# Shaping a minibinder against a DUF2187 protein

The only tyrosine in the target, a DUF2187 domain-containing protein from Lacticaseibacillus, sits in a loop at the binding site. Nearby lie a strand surface bearing leucine, valine and lysine, and a short helix.

Target sequence: MDTQEIALGDKVTVKKNADVPLTFKGTVEKIYVNSALLTIDDFDSEDAVVVDDLKNKTVVNFKHIRKGGKPVTAPKPEEDEKK

Starting design, a helical minibinder of 88 residues: EEEEEFKEIFDEFKEEEGFSDGGVIMFAINLVEEASSDKVSKEDAKEKFKFITFIYDYYKEKKLSSFQRRLLSKLSRKLKKLKKKRFN

Predicted starting complex, target first:
Amino acid sequence: MDTQEIALGDKVTVKKNADVPLTFKGTVEKIYVNSALLTIDDFDSEDAVVVDDLKNKTVVNFKHIRKGGKPVTAPKPEEDEKK
Amino acid sequence: EEEEEFKEIFDEFKEEEGFSDGGVIMFAINLVEEASSDKVSKEDAKEKFKFITFIYDYYKEKKLSSFQRRLLSKLSRKLKKLKKKRFN
């Protein structure tokens, strides 16, 4: 299975599941150890109330993030990246 | 002392990152999953557990939307599972 390393500014997709409350297209704003902060750029109008509640940003585990249809992986760890 | 550090980090999320209350709770849910990983030491998991507990305690008495209340309930359940998995 091909994977892609996640990077700041990447355009990604996320599909609704047990852990993620909506399907959306987003932009990577910040990268954590196993998850990323995403800006919600495009979403179904049915989800507008949830998106407003989240102020257009949410945190999603890498396993739920796809770039070019392929799962993302964490960038190579550097001590400076973790807080 | 530790609580003051947690508060400062929490405030940064809300002010600098523009996190909604739901966003902070989502971050906490993902942090529980991280702390549950075998790749994380018991000491690191304990630190994460304390911070997540701080977040939960902050919100448990707040006025929350229906969406946010569902997220907090999910956090509570995951936090209980983390405690049993790593600290029993």

Every structure and binding effect here is a model's prediction, plausible but never measured. Each trial made replacements in the binder and was compared with the parent, the best design up to then.

## The loops and aromatic side chains

Trial 1 changed Glu5 to Lys, Ser20 to Gly and Ser65 to Thr. Glu5 had no steady contact, Ser20 hydrogen-bonded to the backbone of the target's Asp53 and Leu54, and Ser65 bonded to Asp53. The variant was predicted to bind worse. Lys5 stayed idle, while Gly20 and Thr65 only grazed the target, so lost hydrogen bonds may explain the decline.

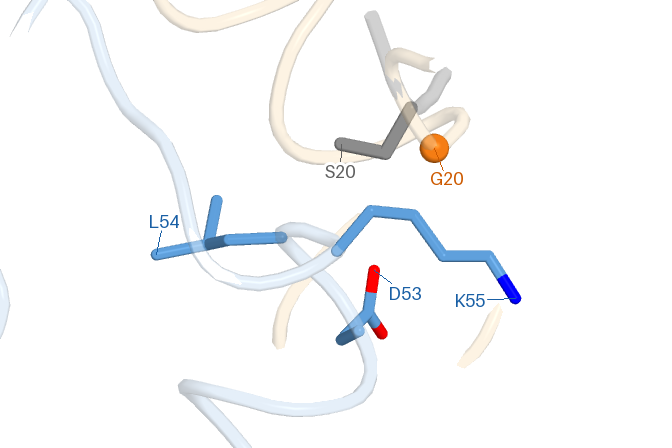
Ser20 to Gly near Asp53, Leu54 and Lys55, with the old side chain gray, the new one orange and target residues blue. The close-ups each come from a single predicted structure, whose polar contacts are dashed; the text goes by what most predictions agree on, which may be fewer bonds.

Trial 2 changed Phe27 to Tyr and Phe67 to Ala. Phe27 had rested on the target's Tyr32 and Val59, and Phe67 on its Pro21, Val50, Asp53 and Leu54. The short version: much worse predicted binding. The model could not place the binder confidently. Alanine presumably left the largely nonpolar patch uncovered, though the added hydroxyl may also have mattered.

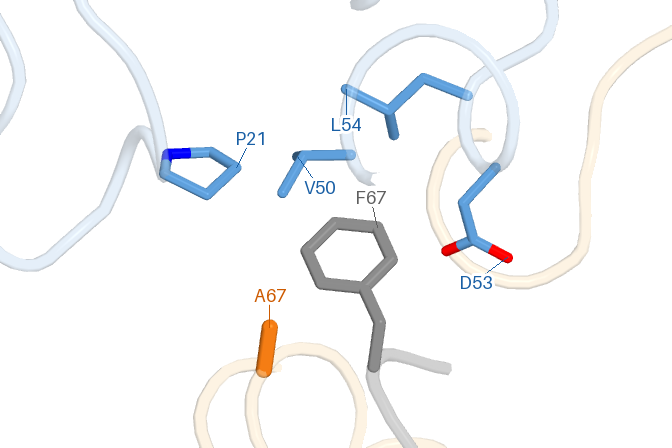
Phe67 to Ala beside the target's Pro21, Val50, Asp53 and Leu54.

Trial 3 changed Asn30 to Phe and Glu34 to Ile in helix 2. Asn30 had bonded to the target's backbone at Val59 and Asn61, and Glu34 had touched its Val33. The pair was flagged for a large predicted affinity loss. No reliable pose emerged, perhaps because greasy side chains suited this polar edge poorly.

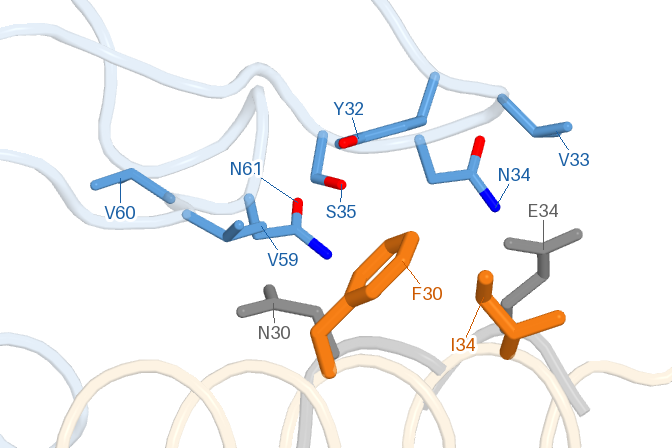
Asn30 to Phe and Glu34 to Ile near the target's Val33, Ser35, Val59 and Asn61.

## Along the target's strands

Trial 4 changed Gly23 to Trp and Lys74 to Thr. Gly23 had hardly met the target, whereas Lys74 bonded to its Ala18 backbone and paired with its Asp19. The predicted grip loosened sharply. Trp23 lay across the target's Leu37 and Lys57 to Val59, but Thr74 reached nothing, and the binder's Glu17 and Phe19 lost contacts. The big ring may have crowded them out.

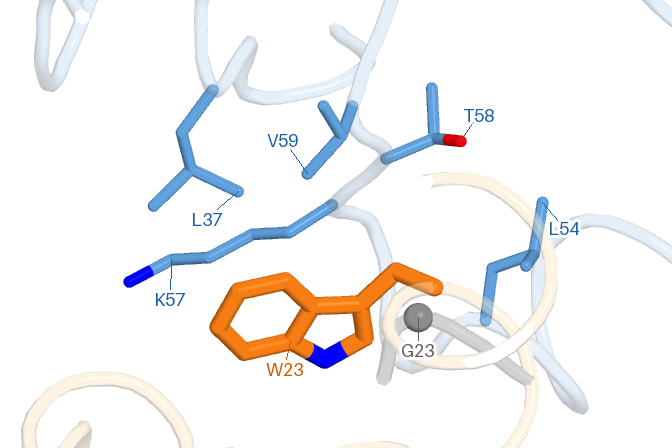
Gly23 to Trp against the target's Leu37, Lys57, Thr58 and Val59.

Trial 5 changed Phe19 to Leu, Phe27 to Ile and Phe67 to Trp. Phe19 had covered the target's Leu37 and Val59, and the other rings held their original patches. Together, these were predicted to hurt binding badly. Leu19 made only glancing contact, and Ile27 missed the target's Tyr32. Trp67 added a bond to Asp53, but the binder's Gln68 lost its own, so the exchange probably gained little.

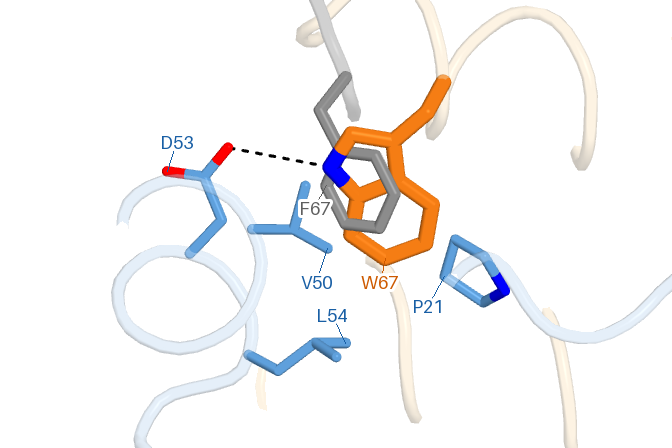
Phe67 to Trp among the target's Pro21, Val50, Asp53 and Leu54.

Trial 6 changed Glu17 to Asp and Phe19 to Leu. Glu17, in helix 1, had formed a salt bridge with the target's Lys30 and a backbone bond to its Lys57, next to Phe19 on Leu37 and Val59. This variant was predicted to bind better, and became the parent. Asp17 kept both links and added a hydrogen bond to the target's Tyr32, where the binder's Phe13 now also settled. Leu19 retained Leu37. The shorter acid may have seated the helix more snugly, though neither replacement was tested alone.

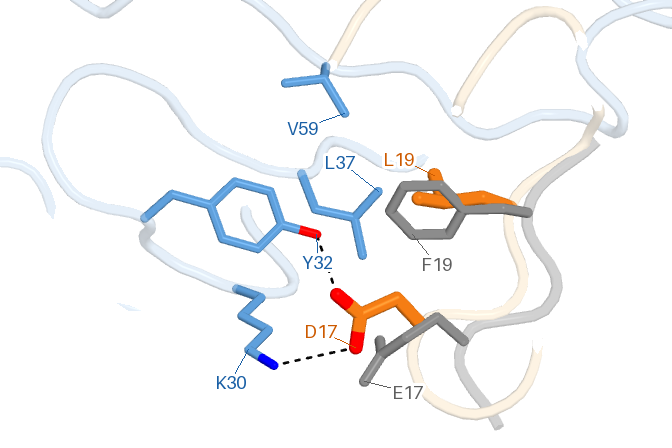
Glu17 to Asp and Phe19 to Leu by the target's Lys30, Tyr32, Leu37 and Val59.

## Helix 2 and the flanking patches

Trial 7 changed Leu19 to Lys and Asn30 to Gln. Leu19 had leaned on the target's Leu37, and Asn30 had bonded to its backbone. In short, computed binding was worse. Lys19 bonded to the target's Tyr32 but abandoned Leu37, and Gln30 bonded to Asn61 without the backbone links. A charged side chain was probably a poor substitute for nonpolar packing.

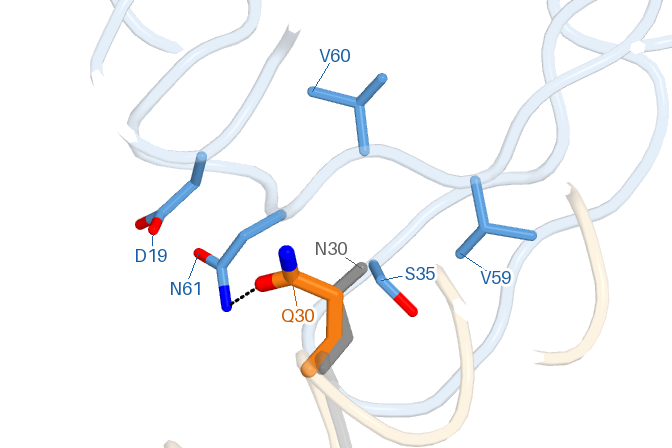
Asn30 to Gln near the target's Ser35, Val59 and Asn61.

Trial 8 changed Ser20 to Tyr, Asn30 to Tyr and Lys78 to Asp. The first two had bonded to the target's backbone, and Lys78 had paired with its Asp19. The flag here was a steep drop in predicted affinity. Both tyrosines packed without hydrogen bonding, and Asp78 lost the salt bridge. Added bulk apparently could not replace polar pairing.

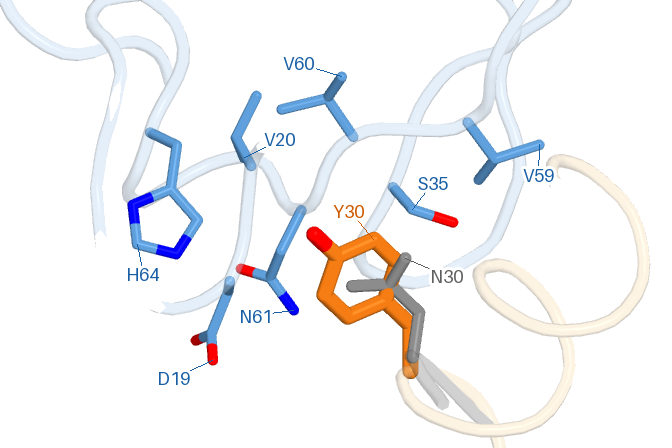
Asn30 to Tyr beside the target's Val59, Val60 and Asn61.

Trial 9 changed Asn30 to Tyr and Phe67 to Trp, altering the same backbone-bonding residue and the ring by the target's Pro21. The modelled grip slackened greatly. Tyr30 again made no hydrogen bond, and with Trp67 present the binder's Gln68 again lost its packing against the target's Asp53. Either ring may have been too large.

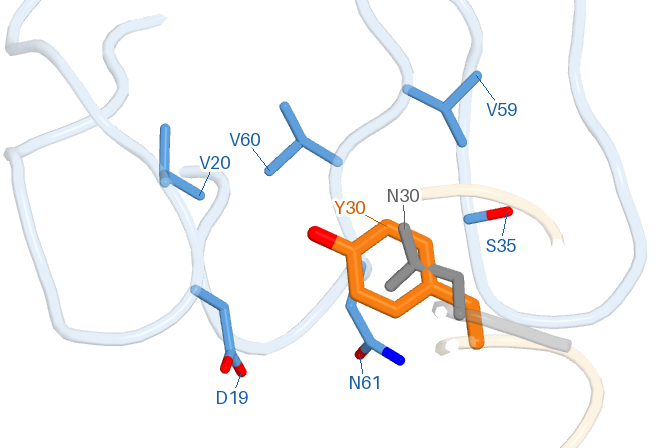
Asn30 to Tyr with the target's Ser35, Val59, Val60 and Asn61.

Trial 10 changed Gly22 to Asp and Phe67 to Met. Gly22 had just brushed the target's Leu54, part of the patch under Phe67. The combination was expected to hurt binding. Asp22 met Leu54, but Met67 kept only Pro21, suggesting that a slender chain covered too little.

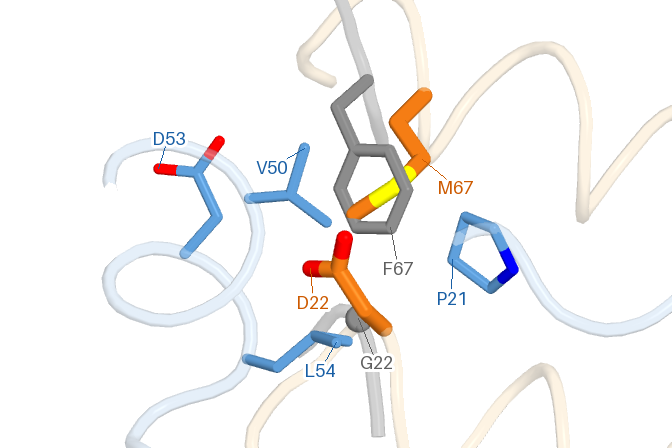
Phe67 to Met and Gly22 to Asp near the target's Pro21, Val50, Asp53 and Leu54.

Trial 11 changed Asn30 to Asp and Lys78 to Arg, at the contacts with the target's backbone and its Asp19. This variant was predicted to bind about equally, and the parent stayed. Asp30 bonded to the target's Asn61 and Arg78 kept the salt bridge. Similar size and polarity seemed sufficient at position 30, even without the backbone bonds.

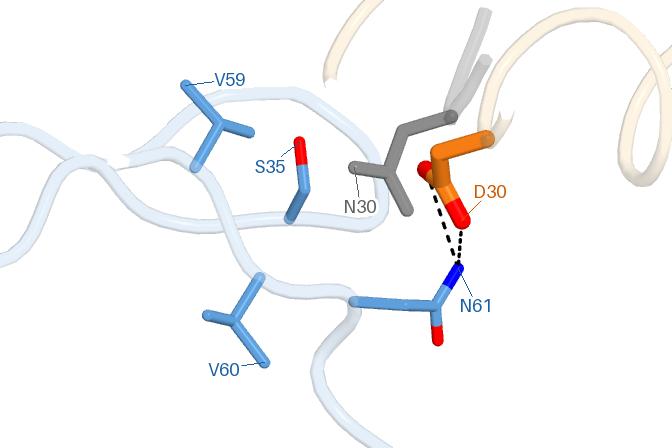
Asn30 to Asp by the target's Ser35, Val59 and Asn61.

## Around the target's Tyr32 and the adjoining loop

Trial 12 changed Phe13 to Tyr and Leu19 to Pro. The old residues had touched the target's Tyr32 and Leu37, respectively. The upshot was far weaker predicted binding. Both contacts faded, and the binder's Asp17 lost its bond to Tyr32. Proline may have distorted the loop beside it.

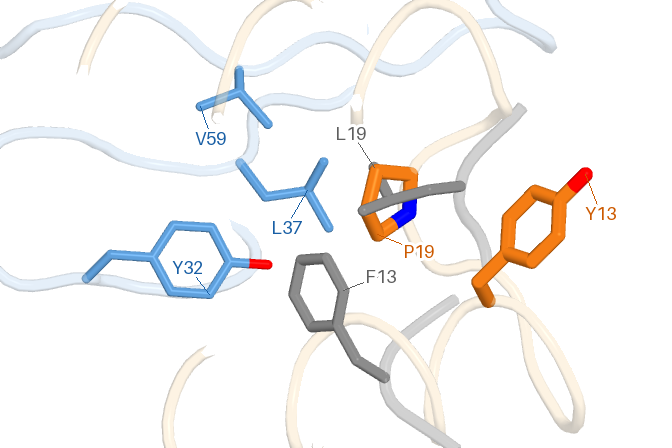
Leu19 to Pro and Phe13 to Tyr near the target's Tyr32, Leu37 and Val59.

Trial 13 changed Asp17 to Lys and Gly18 to Ser. Asp17 had linked the target's Lys30, Tyr32 and Lys57, while Gly18 skimmed Lys57. These drew a flag for a major loss of computed affinity. Ser18 added no contact, and Lys17 faced the target's Lys30, presumably turning attraction into repulsion.

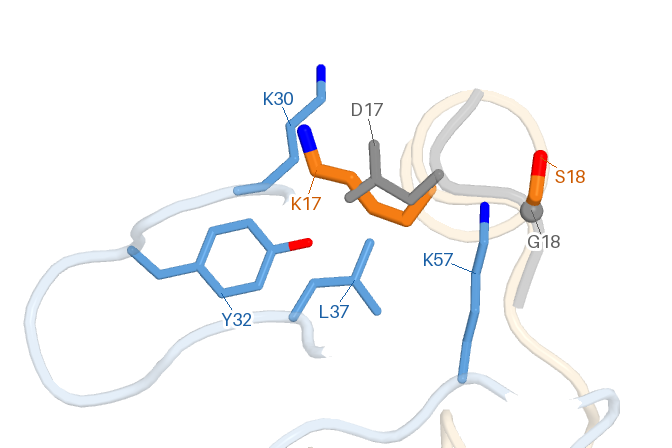
Asp17 to Lys and Gly18 to Ser by the target's Lys30, Tyr32 and Lys57.

Trial 14 changed Met26 to Ile and Glu34 to Gln, which had touched the target's Pro21 and Val33, respectively. The predicted grip tightened, and this became the parent. Ile26 packed against the target's Val59 instead, while Gln34 kept Val33 and bonded to the target's Asn34. The branched side chain, the neutral amide or both may have fitted better.

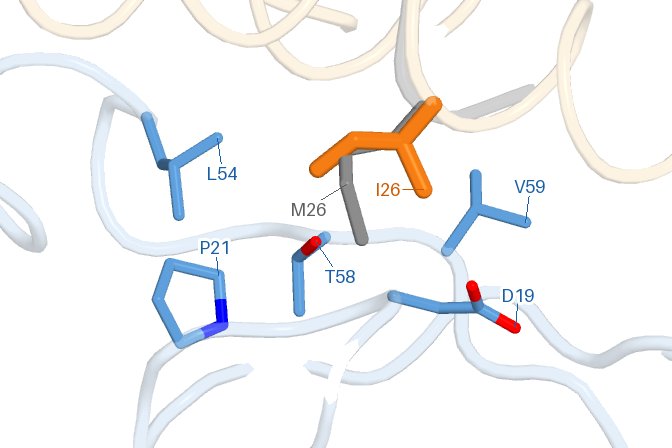
Met26 to Ile near the target's Pro21, Leu54 and Val59.

Trial 15 changed Phe13 to Leu, Glu33 to Asp and Ser65 to Thr. Phe13 had touched the target's Tyr32, and Ser65 had bonded to its Asp53. Glu33 had engaged the target's Asn61 and Lys63 but sat near its like-charged Asp19. The set was predicted to help binding, and was carried forward. Leu13 held Tyr32, Thr65 both bonded to and packed against Asp53, and the binder's Leu19 spread onto the target's Thr58 and Val59. Asp33 largely withdrew, perhaps easing repulsion. Thr65 had also appeared in trial 1, so its value may depend on context.

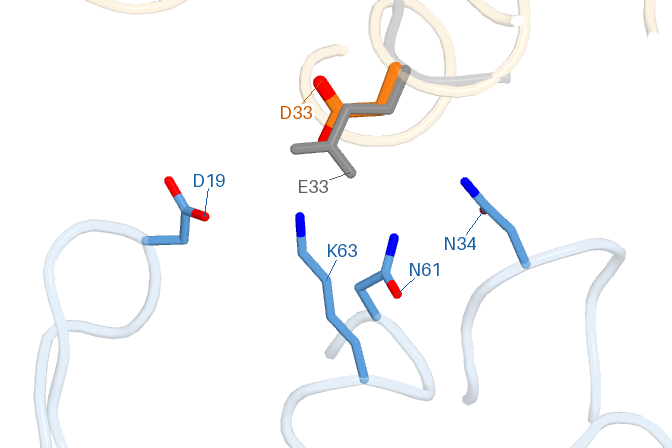
Glu33 to Asp near the target's Asp19, Asn34, Asn61 and Lys63.

## The target's Val59 and Lys30

Trial 16 changed Leu19 to Ile and Ile26 to Lys. Both old residues had touched the target's Val59, with Leu19 also covering Leu37 and Thr58. The variant was expected to bind far worse. Its pose was too uncertain to read, but a charge against valine is a plausible cause.

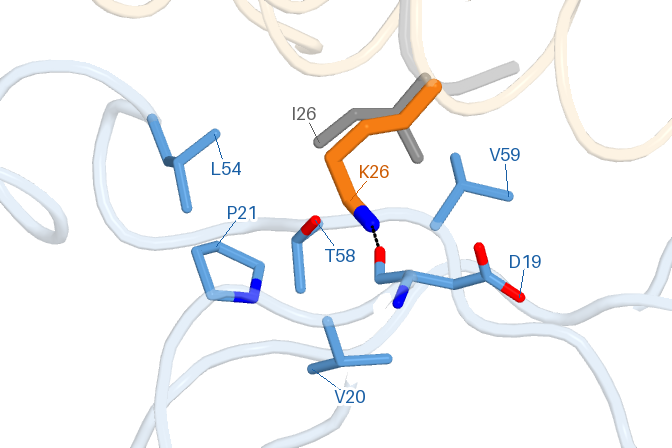
Ile26 to Lys near the target's Pro21, Leu54 and Val59.

Trial 17 changed Asp17 to Glu and Gly18 to Ala, revisiting the link to the target's Lys30 and Tyr32 and the glycine beside its Lys57. Put briefly, modelled binding was much worse. Glu17 kept the salt bridge but missed Tyr32, and Ala18 gained nothing. That seems little for so large a drop, so the loop may need glycine's flexibility.

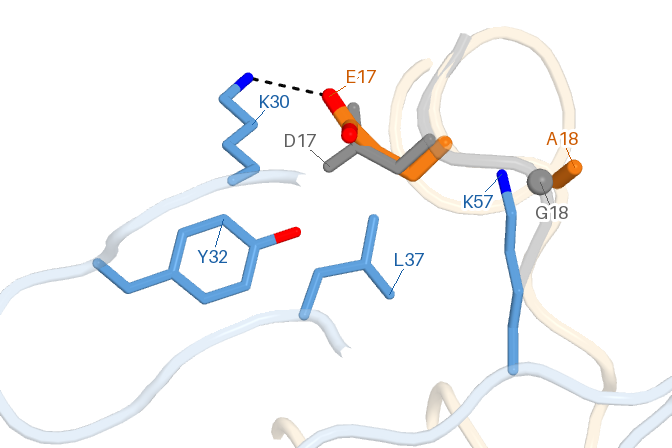
Asp17 to Glu and Gly18 to Ala by the target's Lys30, Tyr32 and Lys57.

Trial 18 changed Asp17 to Gly and Gly23 to Ser. Asp17 had held the target's Lys30, Tyr32 and Lys57, while Gly23 lay lightly by its Leu54 and Val59. The flag was a predicted affinity loss. Gly17 kept only the backbone bond. Ser23 bonded to the target's Lys57 backbone and the binder's Glu16 took up Lys30, apparently without fully compensating.

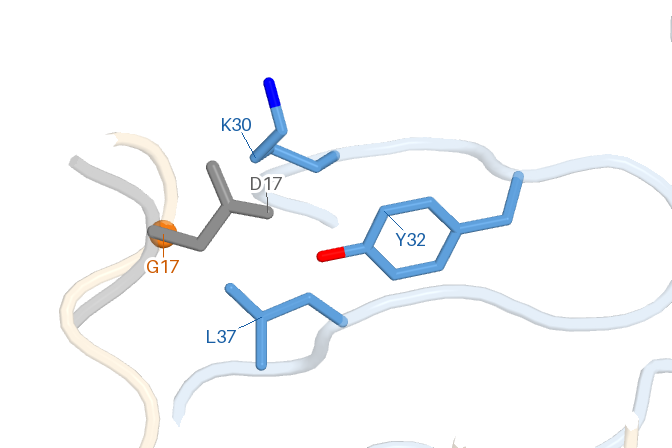
Asp17 to Gly near the target's Lys30, Tyr32 and Leu37.

## What this target wants

The best design came from trial 15 and combined the replacements of trials 6, 14 and 15. It was predicted to bind far better than the start, with a confidently modelled interface.

Final design: EEEEEFKEIFDELKEEDGLSDGGVIIFAINLVDQASSDKVSKEDAKEKFKFITFIYDYYKEKKLTSFQRRLLSKLSRKLKKLKKKRFN

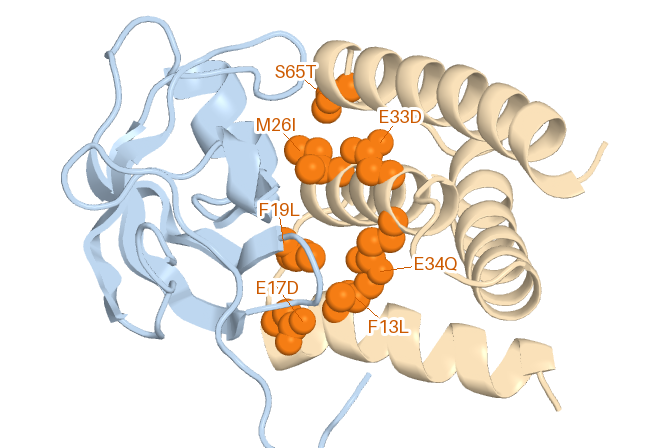
The final complex, with the target pale blue, the binder pale orange and side chains that differ from the start as orange spheres.

The predictions favor a short acid at binder position 17, linking the target's Lys30 and Tyr32, with glycine following it. They favor nonpolar Leu13, Leu19, Ile26 and Phe27 over the target's Tyr32, Leu37 and Val59, and Phe67 across its Pro21, Val50 and Leu54.

Around that core, they favor modest polar binder residues: Ser20 for the target's Leu54 backbone, Asn or Asp at position 30, Gln34 for the target's Asn34, and Thr65 and Gln68 for its Asp53. The binder's Lys74 supplies a positive partner for the target's Asp19.

They disfavor lysine at binder positions 17, 19 and 26, proline at 19, large rings at 20, 23 and 30, and alanine, methionine or tryptophan at 67. Since replacements always came in groups, each of these preferences remains an inference.